# Editing a minibinder against the recombinase XerD

The target is the site-specific recombinase XerD from Bacillaceae.

Target sequence: MAMRNHLLFKLLATTGMRRSEIVELTWKQIDLSNNTIRIYGKGKKERLLPLHPMVVPLIKSYMGSLEEYQLHPSQPVFLNKNGKKLNPRGLHKIFIFI

Starting binder: MSLFFPGPDAERQEREFSRRVLREAKRLRRENGLSEDEYLDAKWMGFAAVAVYKLLYEPSLEEGVRVFLRGFEAKIEELRQ

Every structure and binding outcome described here is a computational prediction, not a measurement.

## The middle of helix 2 and the N-terminal loop

The first design makes the edit W44Y. The binder's W44, on helix 2, lies against the target's L12, R18, R19, I22, L91 and F95 and hydrogen-bonds to its M17 backbone. Between W44Y and the starting design, the predicted advantage goes to the start, which remains the current lead. The variant cannot be placed reliably on the target, perhaps because the smaller ring fills this largely hydrophobic pocket less well.

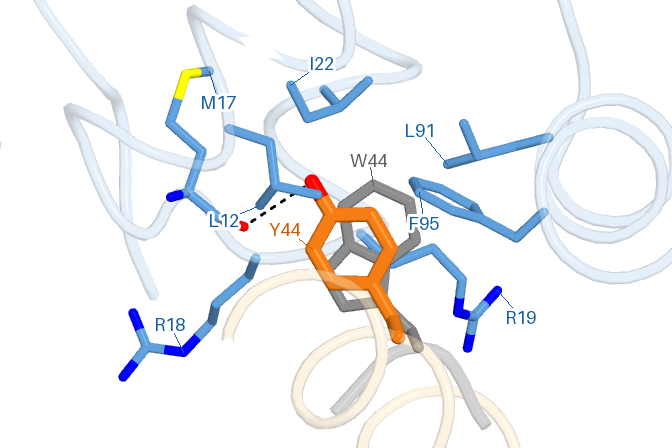
W44Y beside target L12, M17, R18, R19, I22, L91 and F95, with the old side chain gray, the new one orange and target residues blue. The close-ups each come from a single predicted structure, whose polar contacts are dashed; only those that persist from model to model count as bonds in the text.

Next come L3F, F4M and L40R. In the binder's loop, L3 and F4 touch target F9 and F95, with L3 also reaching I94; on helix 2, L40 meets target R19 and H92. The takeaway is that predicted binding deteriorates. No dependable complex emerges. An arginine beside target R19 may be repelled, but the edits cannot be separated.

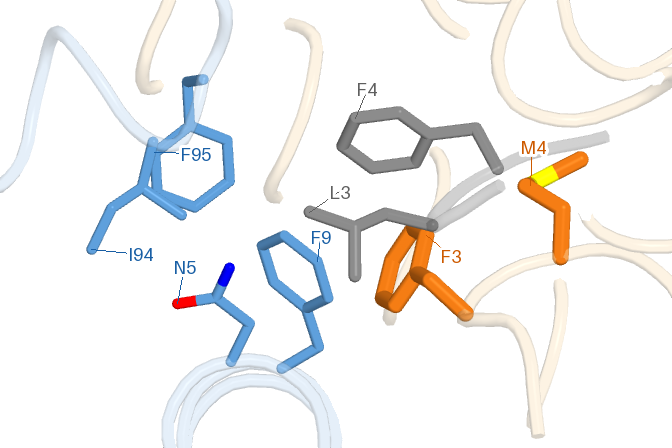
L3F and F4M with target N5, F9, I94 and F95.

A48V enlarges a helix 2 alanine that rests on target L12. After this edit, the binder is expected to bind more loosely. Its placement is uncertain, and I suspect the branched valine fits awkwardly, at least with W44 one turn away.

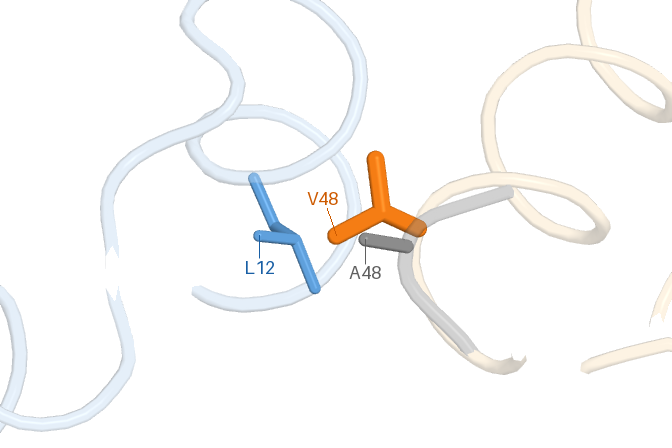
A48V with target L12.

## Along the face of helix 2

L22F, E36D and A51D alter a helix 1 contact with target I96, a salt bridge to target R89, and an alanine against target F9 and A13, respectively. Their computed effect on binding, judged against the current lead, is a reduction. The model settles on no binding mode. Burying aspartate against nonpolar residues is a plausible cost, though it is not tested alone.

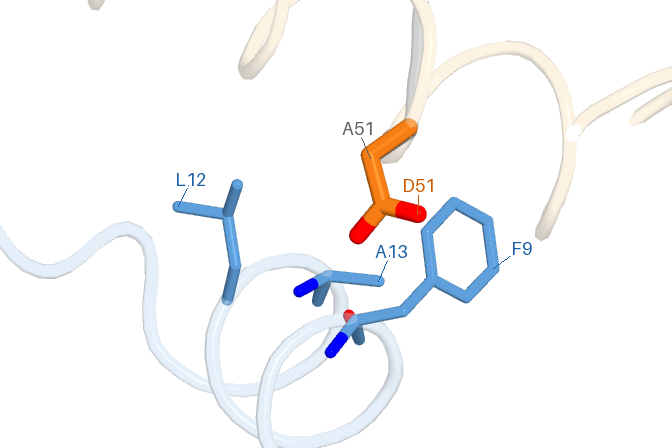
A51D, laid onto the earlier design's pose, with target F9, L12 and A13.

E36W and D41W replace the acids that pair with target R89 and R19, while V52L changes a residue that grazes target A13. The model reports impaired binding, without a trustworthy geometry. Giving up both salt bridges could account for this.

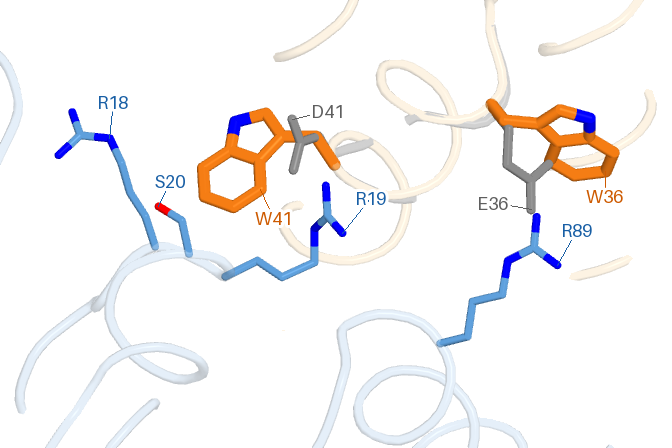
D41W and E36W, laid onto the earlier design's pose, with target R18, R19, S20 and R89.

Another design combines K43Y, F47M and V52A. The binder's K43 leans on and hydrogen-bonds to target H92, F47 covers target F95 and I96, and V52 brushes target A13. Against the current lead, the predicted advantage goes to the variant, and all three edits are carried forward. Y43 still lies against target H92, M47 keeps only target F95, and A52 remains marginal. The binder's Y39 now touches and hydrogen-bonds to H92, and its L55 reaches target T14. Surrounding the histidine with tyrosines may seat the helix better, but no single edit can claim the gain.

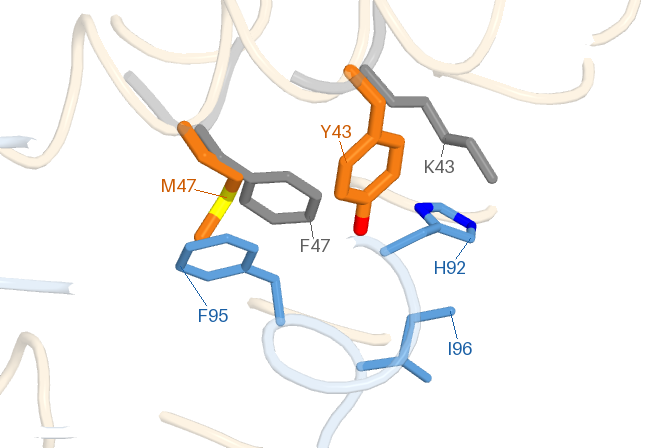
K43Y and F47M with target H92, F95 and I96.

## The rim of the interface

S18A, E36N and D41E come together. On helix 1, S18 hydrogen-bonds to the target's F95 backbone and touches its F97, while the two acids pair with target R89 and R19. The upshot is that predicted binding deteriorates sharply. No reliable arrangement is found. Losing a hydroxyl and a charge while lengthening the other acid may disturb several polar anchors at once.

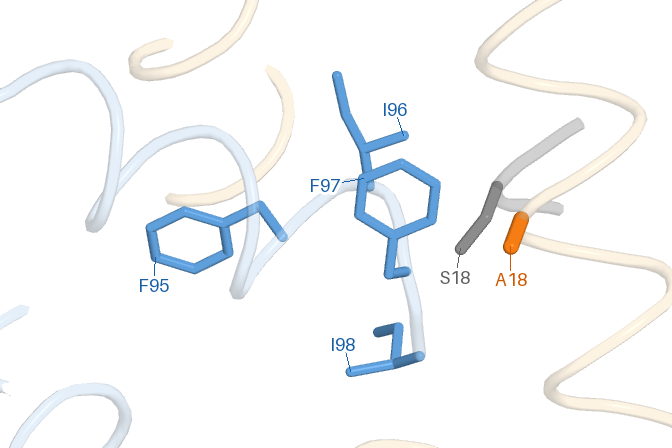
S18A with target F95, I96, F97 and I98.

L3E puts an acid in place of the loop leucine that touches target F9. After the edit, the binder is expected to bind about as before, and the current lead stays. E3 lies against target H6 instead, and the binder's Y39 loses its hydrogen bond to target H92. The loop seems adaptable enough to trade one partner for another.

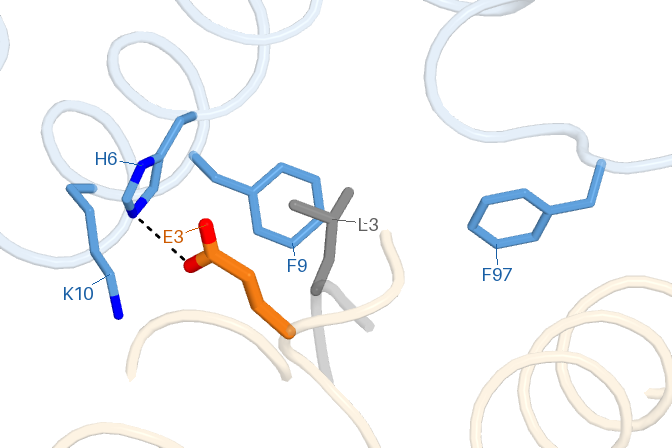
L3E with target H6, F9, K10 and F97.

## Between target R19 and H92

The next design carries E14I, L40Q and M47V. On helix 1, E14 has no consistent partner; L40 sits among target R19, P88 and H92, and M47 meets target F95. The modelled effect on binding is a large reduction. With no dependable structure, the contacts cannot say which edit is responsible.

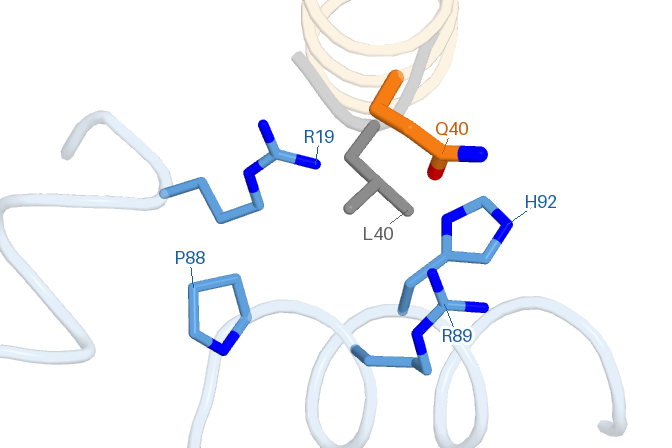
The L40Q edit of this design with target R19, P88, R89 and H92.

L40Q is then made alone, changing only the leucine against target R19, P88 and H92. The model returns impaired binding and again an uncertain placement. The site probably prefers a nonpolar side chain. Since this loss is smaller, E14I, M47V or both likely added to the previous one.

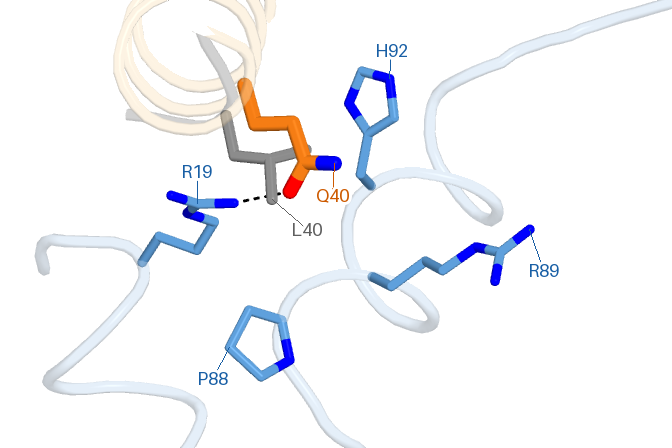
L40Q with target R19, P88, R89 and H92.

L40D swaps the same leucine for a short acid. Here the predicted advantage lies with the current lead, by a wide margin. The variant has no well-defined bound position. Despite the nearby target R19, the site appears to want hydrocarbon packing, and a carboxylate costs more to strip of water than an amide.

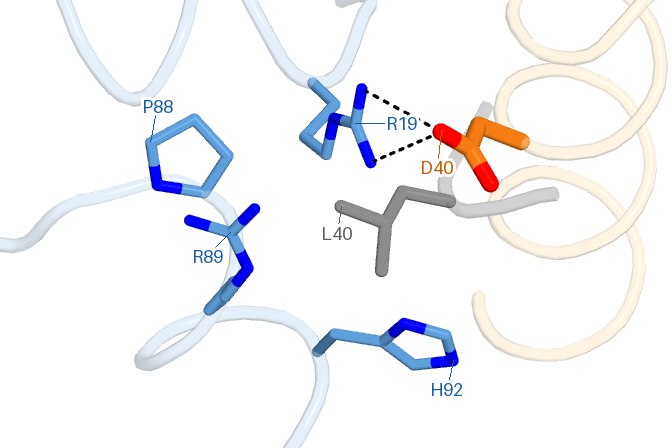
L40D with target R19, P88, R89 and H92.

## Target F9, F97 and the central pocket

F4L trims the binder's loop phenylalanine, which touches target F9. The takeaway is that predicted binding improves greatly, and this design becomes the current lead. L4 contacts both F9 and F97 of the target. The binder's F17 also gains contact with F97, its S18 hydrogen-bonds to the F97 backbone, and its L3 reaches target H6. The smaller leucine probably lets the loop and helix 1 close around F97 together.

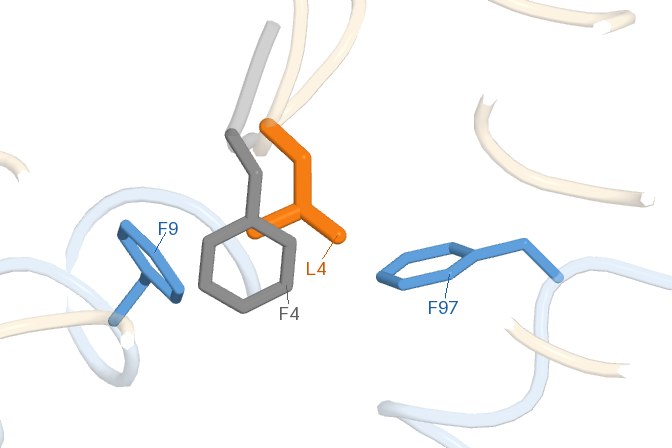
F4L with target F9 and F97.

L3E, W44Y and L55F follow. The binder's L3 now touches target N5, H6, F9 and F97, W44 occupies its pocket, and L55 meets target A13, T14 and M54. After these edits, the binder is predicted to bind more loosely. Y44 keeps the pocket contacts and backbone hydrogen bond, F55 adds target H52, and E3 hydrogen-bonds to target H6 while still touching F9. However, the binder's L4 leaves target F9 and F97, and its positions 3 and 14 also lose F97. That loosened cluster may be the cost, even though L3E was tolerated in an earlier lead.

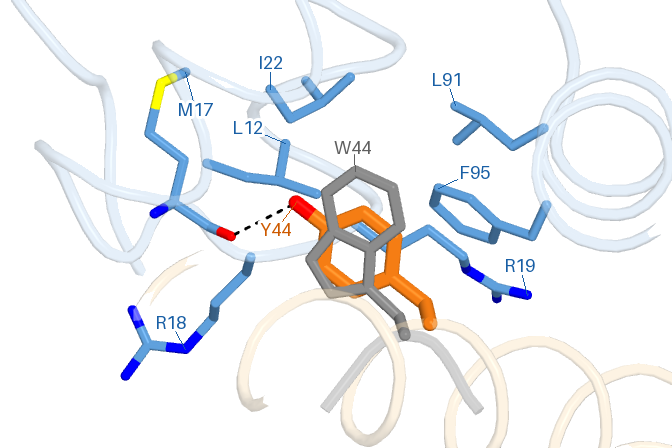
W44Y with target L12, M17, R18, R19, I22, L91 and F95.

E14D shortens a helix 1 glutamate that, in the current lead, lies against target F97. The computed effect on binding is a reduction. D14 has no lasting contact, the binder's F17 loses target F97, and its S18 loses target I98 while gaining a hydrogen bond to the target's F95 backbone. The charge is unchanged, so reach is probably what matters.

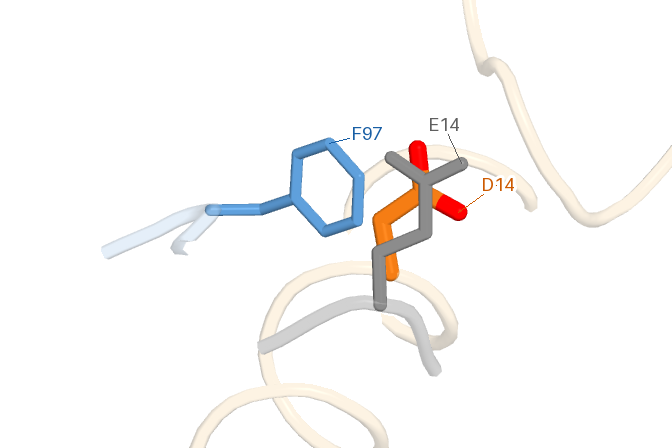
E14D with target F97.

W44Y, A48V and L55F together change the pocket tryptophan, the alanine on target L12, and the leucine on target A13, T14 and M54. The model gives essentially unaltered binding, so the current lead stays. Y44 fills the pocket and hydrogen-bonds to the backbones of target M17 and R18, V48 keeps target L12, and F55 adds target H52. W44Y and A48V each hurt the starting design, so either the smaller ring and larger neighbor compensate for each other, or the rest of this interface absorbs their cost.

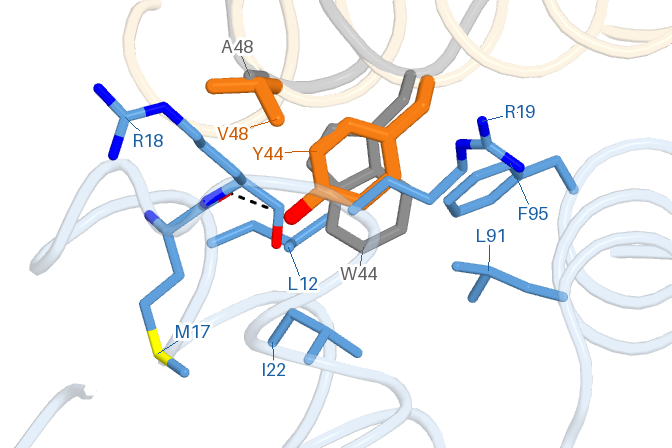
W44Y and A48V with target L12, M17, R18, R19, I22, L91 and F95.

L4F, A48V and K54T change the leucine spanning target F9 and F97, the alanine on target L12, and a helix 2 lysine lying along F9. The predicted advantage goes to the current lead. F4 touches only F9, V48 keeps L12, T54 hardly reaches F9, and the binder's F17 loses F97. This looks like the F4L gain undone, although the other edits may contribute.

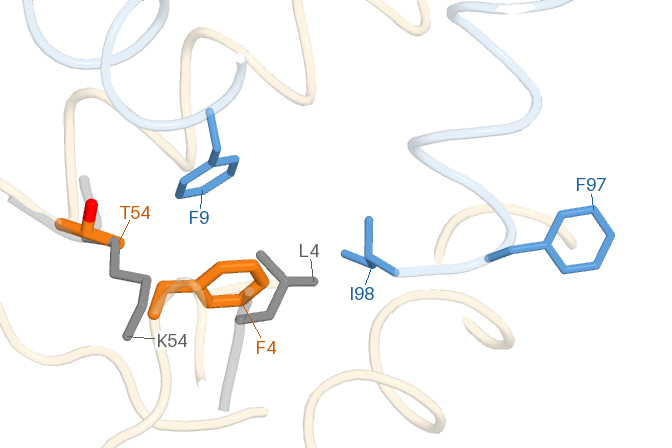
L4F and K54T with target F9, F97 and I98.

## What XerD wants from a binder

The best design carries F4L, K43Y, F47M and V52A. It is predicted to bind far better than the start, with a confidently modelled interface.

Final binder: MSLLFPGPDAERQEREFSRRVLREAKRLRRENGLSEDEYLDAYWMGMAAVAAYKLLYEPSLEEGVRVFLRGFEAKIEELRQ

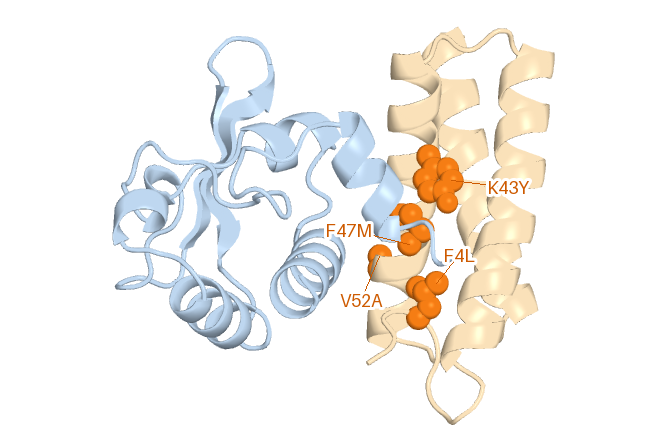
The whole final complex, with the target pale blue, the binder pale orange and the side chains that differ from the start as orange spheres.

The predictions favor a large aromatic at binder position 44 that fills the pocket around target L12, I22, L91 and F95 and hydrogen-bonds to the M17 backbone. Tryptophan with alanine at 48 is the safest pairing; tyrosine and valine match it only in one combination. Position 40 favors leucine over glutamine and especially aspartate. Y43, M47 and A52 help as a set, with the binder's Y39 and Y43 both against target H92.

The clearest predicted gain from one edit is leucine in place of phenylalanine at binder position 4, spanning target F9 and F97. The binder's L3, E14, F17 and S18 complete the cluster around F97, and shortening E14 is disfavored.

On weaker evidence, from combined edits, the predictions favor keeping the binder's E36 and D41 paired with target R89 and R19, and its position 51 small and nonpolar. They argue against polar or charged side chains at the nonpolar contacts of helix 2, and against edits that loosen the hold on target F97.